User: The target is a putative transcriptional regulator: MEKKYLEHIVSLEELKASHYRVLLLLNIDKLTQTDIARKLDIKRQNVNKIFKTLIEYGLIEEVETVGKSKFFKAVDPKKINLNIPGQLKFV
The starting nanobody is: EVQLVESGGGLVQPGRSLTLSCAASGFTVRFYITGWYRQAPGKQRELVAAIYAKSITYADSVKGRFTISRDNAKNSIYLQMNSLRPEDTALYYCAARNVSSDKVYWGQGTQVTVSS

Computed backbone of the complex, before any changes:
Amino acid sequence: MEKKYLEHIVSLEELKASHYRVLLLLNIDKLTQTDIARKLDIKRQNVNKIFKTLIEYGLIEEVETVGKSKFFKAVDPKKINLNIPGQLKFV
Amino acid sequence: EVQLVESGGGLVQPGRSLTLSCAASGFTVRFYITGWYRQAPGKQRELVAAIYAKSITYADSVKGRFTISRDNAKNSIYLQMNSLRPEDTALYYCAARNVSSDKVYWGQGTQVTVSS
Repeated sequence: MEKKYLEHIVSLEELKASHYRVLLLLNIDKLTQTDIARKLDIKRQNVNKIFKTLIEYGLIEEVETVGKSKFFKAVDPKKINLNIPGQLKFV
Repeated sequence: EVQLVESGGGLVQPGRSLTLSCAASGFTVRFYITGWYRQAPGKQRELVAAIYAKSITYADSVKGRFTISRDNAKNSIYLQMNSLRPEDTALYYCAARNVSSDKVYWGQGTQVTVSS
């Protein structure tokens, strides 16, 4: 499970060092984009671009809204499914 | 709303070619596992080809004859089917899934019939 997940995320050529840093932090805590910008000392606009890419790949998700703040976390690696079934039953 | 719309099926003679198209809306194909499945009468639905990121997978029965491709600008995937055989006769479905979800989106299918 974890091996296939790690192999998957490193194979995504669109992901750069900053994407992986964000993904690691969101595996530890639920955080806002502002939290990420502060912790990594990067511009909020860059955090937003990173989040968009990670959300589209299904690697992070919004988990809570408190007031105006949206909190995100990494999708549980066990929920990442890379299988492509060769045959599907109809029954 | 997610939609997949197949087109390009038809009746063709053995040895001829067809191109299937699948137009997607409601999601971006670049970020999804996408592909083609087919089902002949009395058989299970089976994978034909799939594409995800830079990876492509083919069923053994179609390798060298069929080619899957993706056009991100048109948000579409294609199946080029060459050297068609009667055993390729089936209803062909476009399918899509995000890796973080078990939900598979299916098109309605397009019929390919290979007969003399």
Where do they meet?

Model: The nanobody covers target His8, Glu13 and Glu14, a helix end around Glu56, and the loop from Ile80 to Phe90. All structures and binding effects here are computed, not measured. Numbering is sequential along each chain, not an antibody scheme.

User: Binder Phe31 rests on target Glu56 and Tyr57, and binder Asn98 hydrogen-bonds to that glutamate's backbone. Does p.Phe31Ala + p.Asn98Gln improve binding?

Model: Yes, by prediction, making this the current lead. Ala31 keeps both neighbours, while the longer Gln98 bonds to the backbones of target Ile55 and Glu56. Less crowding or better reach could explain the gain.

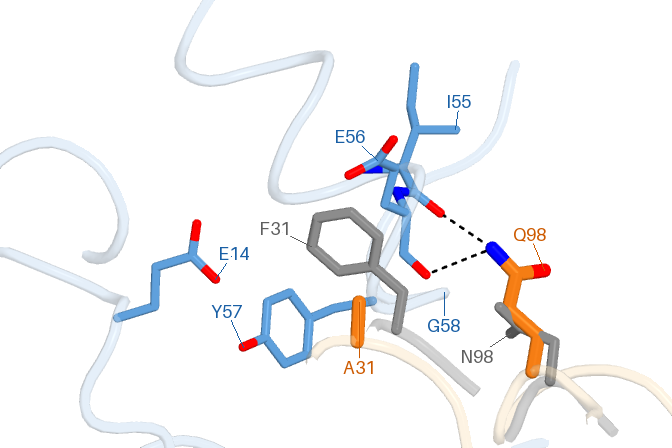
Mutations p.Phe31Ala + p.Asn98Gln, with old side chains gray, new ones orange, and target residues including Ile55, Glu56 and Tyr57 blue. Throughout, dashed lines are the polar contacts of just the one model drawn; the text counts only contacts that most of the models share.

User: Binder Thr57, in CDR2, grazes target Ile84 and Phe90. Tighter or looser after p.Thr57Ser?

Model: Neither, really, in the model, so threonine stays. Serine only brushes target Gln87, suggesting the lost methyl contributes little.

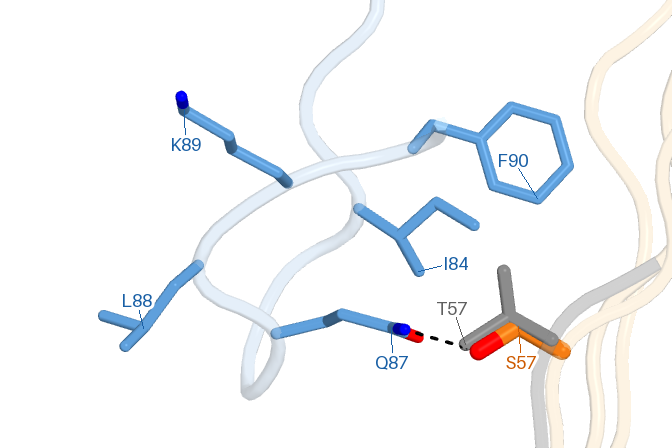
Mutation p.Thr57Ser with target Ile84, Gln87 and Phe90.

User: Binder Ile33, in CDR1, contacts target Leu82 and Ile84. Where does p.Ile33Phe land relative to the current lead?

Model: It is predicted below it. Phenylalanine keeps only target Ile84; a flat ring probably fits these branched side chains less well.

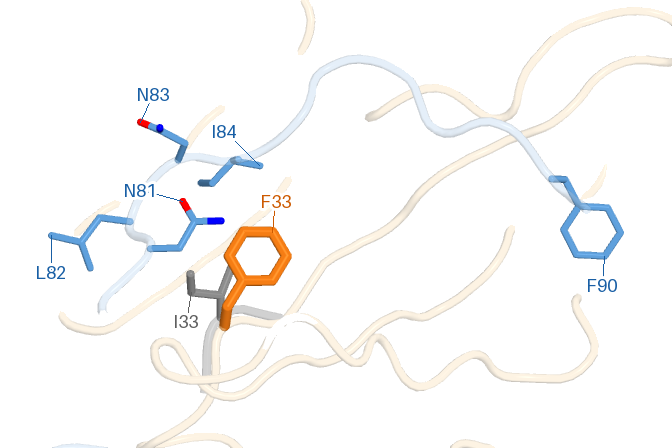
Mutation p.Ile33Phe with target Leu82 and Ile84.

User: Binder Ala50 touches target Ile84, and binder Gln98 bonds to the helix end. Does p.Ala50Leu + p.Gln98His improve binding?

Model: No, predicted binding is far worse. The nanobody cannot be placed reliably, so contacts offer no explanation, and neither mutation can be singled out.

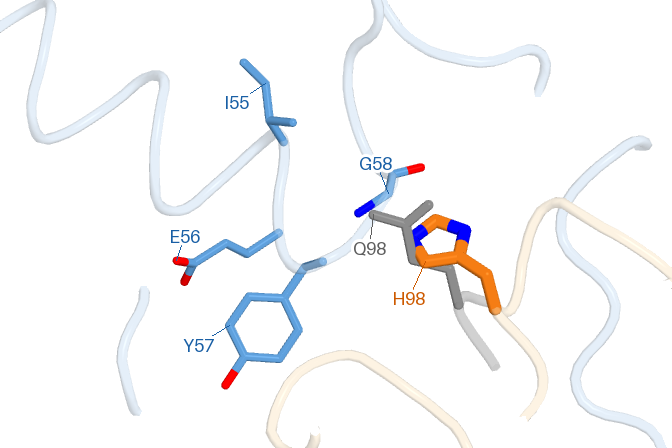
Mutation p.Gln98His with target Ile55 and Glu56.

User: Back to binder Thr57, which skims target Ile84 and Phe90. Tighter or looser with p.Thr57Trp?

Model: Predicted binding is about the same, and the current lead stands. Tryptophan leans on target Ile84, but this position seems indifferent to size.

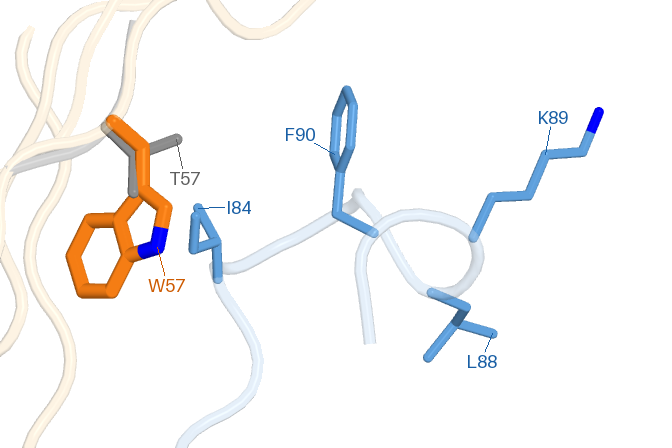
Mutation p.Thr57Trp with target Ile84 and Phe90.

User: Binder Thr28, in CDR1, hydrogen-bonds to target Glu56. Where does p.Thr28Arg land?

Model: Above the current lead in the predictions, so it takes over. Arginine forms salt bridges with target Glu14 and Glu56, and its backbone bonds to the latter. A long, positive side chain likely suits this acidic pair.

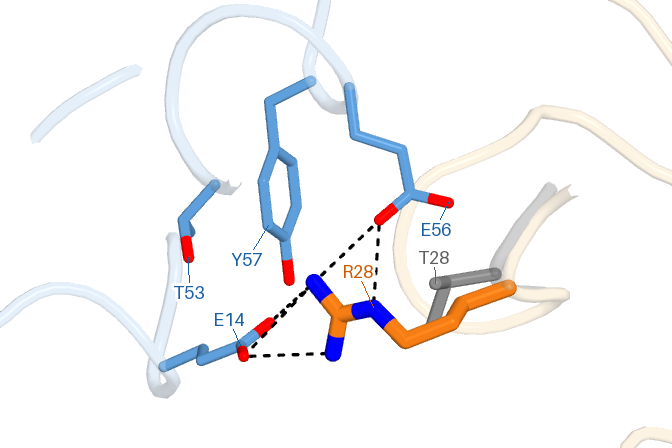
Mutation p.Thr28Arg with target Glu14 and Glu56.

User: Binder Ala31 sits against target Glu56 and Tyr57. Does the reversion p.Ala31Phe help?

Model: No, it makes computed binding far worse. The ring touches the same residues, but binder Arg28 loses its bridge to target Glu14 and its backbone bond to target Glu56. Bulk here apparently displaces the arginine.

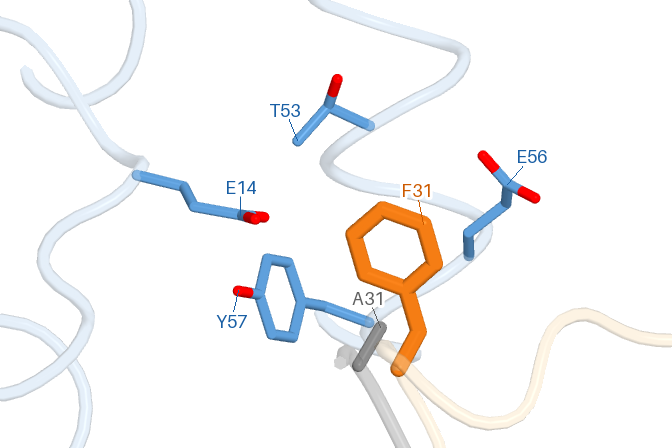
Mutation p.Ala31Phe with target Glu14, Glu56 and Tyr57.

User: Tighter or looser after p.Ala31Tyr, against those same neighbours?

Model: Much looser, as modelled. Tyrosine keeps the neighbours, and binder Arg28 loses the same bridge and bond. Both rings seem too large, so alanine stays.

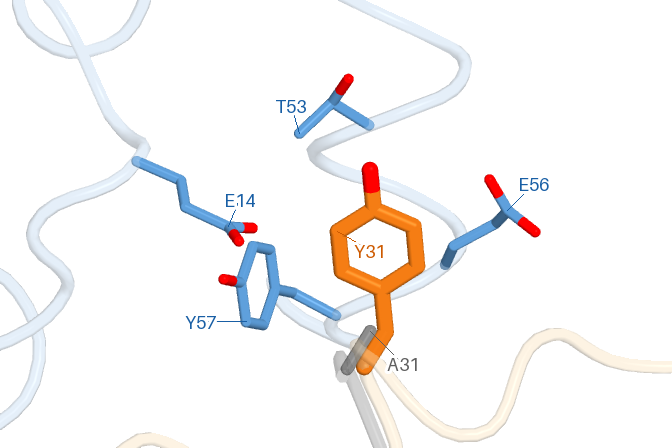
Mutation p.Ala31Tyr with target Glu14, Glu56 and Tyr57.

User: Binder Ser100, in CDR3, hydrogen-bonds to the backbone of target Gly58. Where does p.Ser100Ile land?

Model: Below the current lead, by prediction. Isoleucine touches target Gly58 and Ile80, but that packing probably cannot repay the lost hydrogen bond.

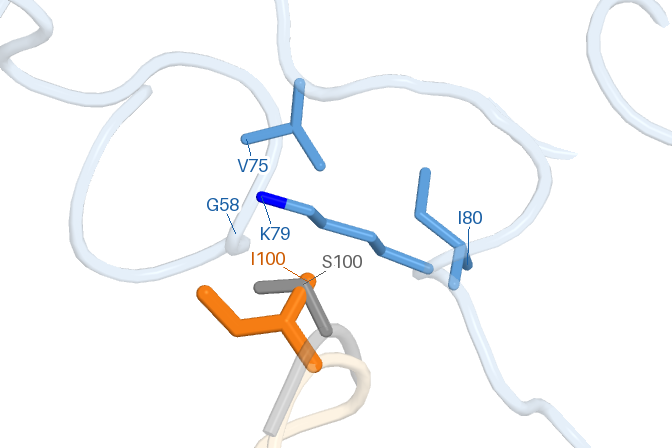
Mutation p.Ser100Ile with target Gly58 and Ile80.

User: Binder Arg97 bonds to the backbones of target Asn81 and Asn83, while binder Val99 nestles against target Ile80 and Leu82. Does p.Arg97His + p.Val99Glu improve binding?

Model: No, it is expected to be far worse. His97 keeps only the bond to target Asn83. Glu99 bonds to target His8 but brings charge among hydrophobic side chains. Either mutation could be responsible.

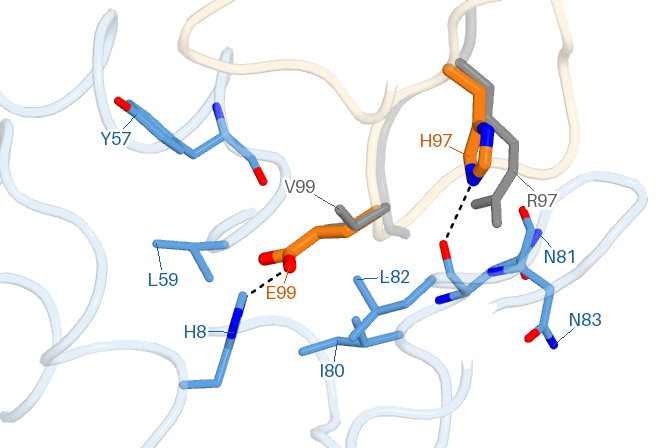
Mutations p.Arg97His + p.Val99Glu with target His8, Ile80, Asn81 and Asn83.

User: Binder Ile33 touches target Ile84, on the loop that binder Arg97 holds. Tighter or looser after p.Ile33Leu + p.Arg97Ser?

Model: Far looser, the prediction says. The nanobody shifts, with Leu33 meeting target Ile84, Gln87 and Leu88, and Ser97 just grazing the last. Losing arginine's hydrogen bonds may unseat the loop, though this design cannot separate the mutations.

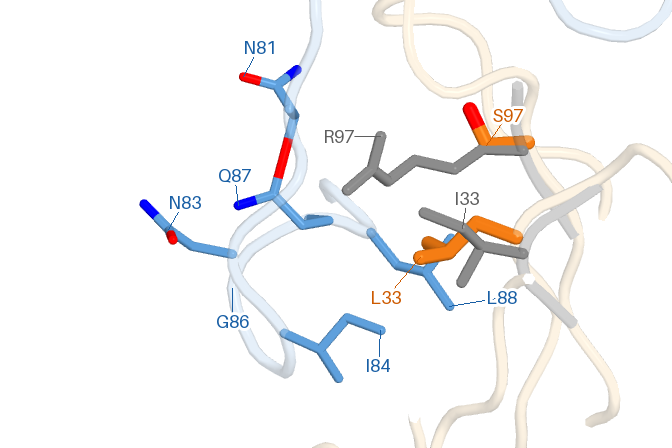
Mutations p.Ile33Leu + p.Arg97Ser with target Ile84, Gln87 and Leu88.

User: Where does p.Arg97Leu land, changing only the residue bonded to target Asn81 and Asn83?

Model: Far below the current lead in predicted binding. Leucine finds no lasting contact, and its side chain cannot donate the hydrogen bonds this loop appears to need.

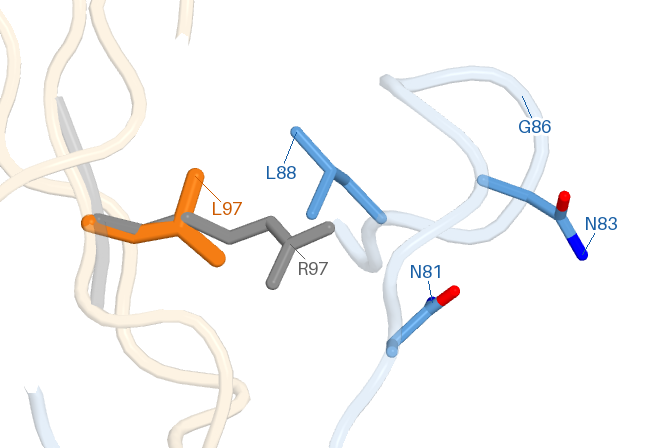
Mutation p.Arg97Leu with target Asn81 and Asn83.

User: Does p.Ser100Asp improve binding, replacing the serine bonded to target Gly58?

Model: No, modelled binding is worse. Aspartate still touches the glycine but loses the bond, as isoleucine does. It also sits near target Glu61, where like charges probably repel.

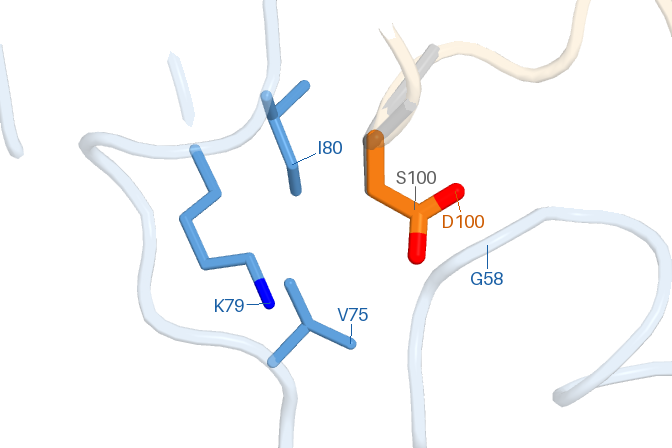
Mutation p.Ser100Asp with target Gly58 and Ile80.

User: Returning to binder Arg97 and its bonds to the loop backbone, tighter or looser after p.Arg97Met?

Model: Much looser, as computed. Methionine lies against target Pro85 and makes neither bond. Length and flexibility apparently cannot replace arginine's polar tip.

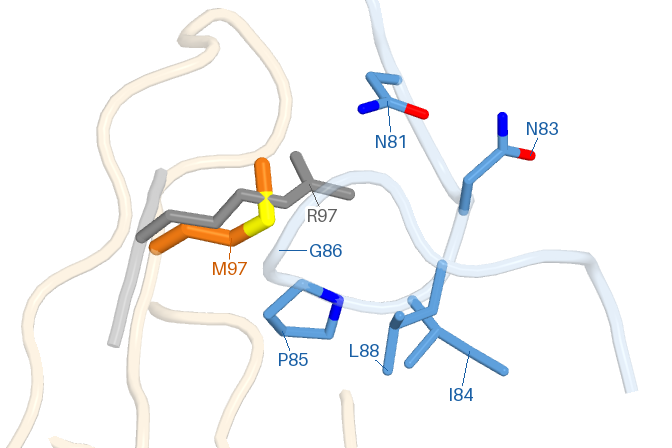
Mutation p.Arg97Met with target Asn81, Asn83 and Pro85.

User: Binder Val99 contacts target Ile80 and Leu82 and pairs backbones with target Asn81. Where does p.Val99Glu alone land?

Model: It is predicted far below the current lead. Glutamate keeps the backbone pairing and bonds to target His8, but binder Tyr52 loses its own bond to that histidine, and binder Arg97 releases target Asn83. Burying charge in this hydrophobic spot is probably costly.

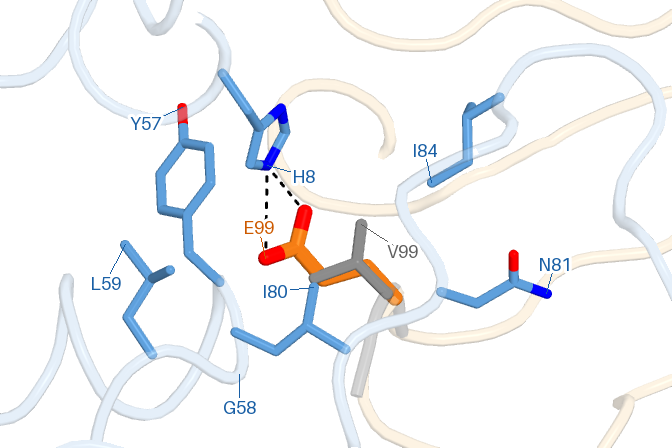
Mutation p.Val99Glu with target His8, Ile80 and Asn81.

User: Binder Arg28 bridges target Glu14 and Glu56, while binder Asp102 has no stable contact. Does p.Arg28Ser + p.Asp102Ser help?

Model: No, it weakens predicted binding. Ser28 hydrogen-bonds to target Glu56, and Ser102 stays unengaged. The lost salt bridges are the likely cause, consistent with the earlier threonine comparison, though position 102 is not tested alone.

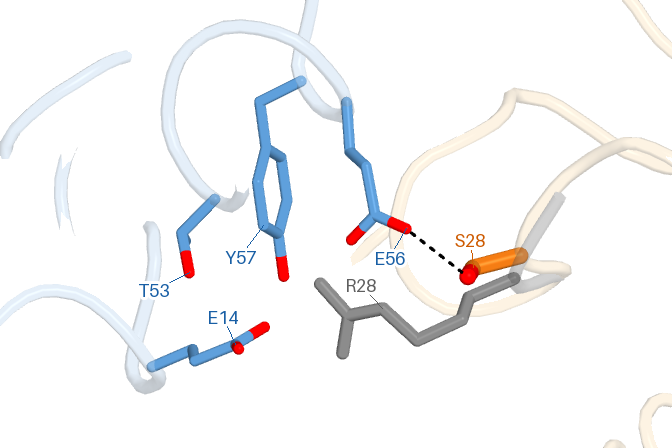
Mutation p.Arg28Ser with target Glu14 and Glu56.

User: Binder Ser55, in CDR2, makes no consistent target contact. Tighter or looser after p.Ser55Arg?

Model: Tighter, by prediction, and this becomes the current lead. Arginine settles against target Phe90, which also meets binder Ile33, Ala50, Tyr52 and Thr57. Arginine's flat, positive end suits aromatic rings and may help hold this one in place.

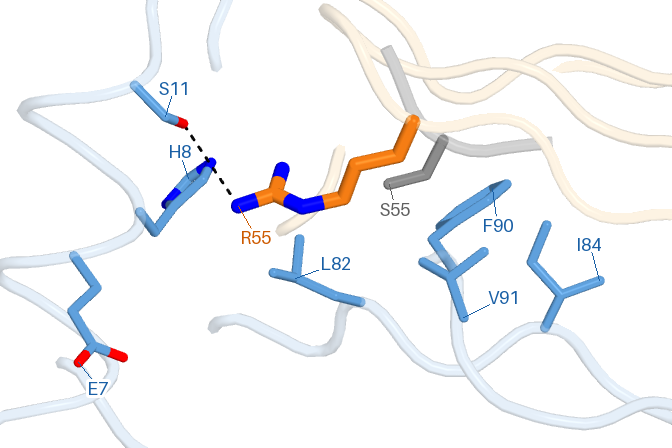
Mutation p.Ser55Arg with target Ile84 and Phe90.

User: Which design is best overall?

Model: The one carrying p.Thr28Arg + p.Phe31Ala + p.Ser55Arg + p.Asn98Gln. It is predicted to bind far better than the starting nanobody, with a confidently modelled interface.
Its sequence is: EVQLVESGGGLVQPGRSLTLSCAASGFRVRAYITGWYRQAPGKQRELVAAIYAKRITYADSVKGRFTISRDNAKNSIYLQMNSLRPEDTALYYCAARQVSSDKVYWGQGTQVTVSS

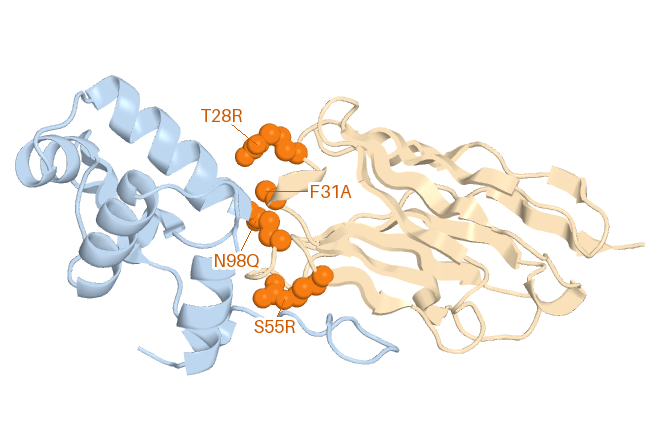
The final complex, with the target pale blue, the binder pale orange and mutated side chains as orange spheres.

User: What does this target want from a binder?

Model: The predictions favor arginine at binder position 28 to span target Glu14 and Glu56, with a small alanine nearby at 31. They favor side chains that donate hydrogen bonds to the target's backbone: binder Arg97 along the loop, and binder Ser100 and possibly Gln98 at the helix end. The loop's hydrophobic side chains suit compact, nonpolar binder residues such as Ile33 and Val99, with binder Arg55 against target Phe90.

On the binder, they disfavor rings at 31, phenylalanine at 33, acids at 99 or 100, and giving up the hydrogen bonds at 97 or 100. Position 57 tolerates both serine and tryptophan, though neither is tested alongside binder Arg55.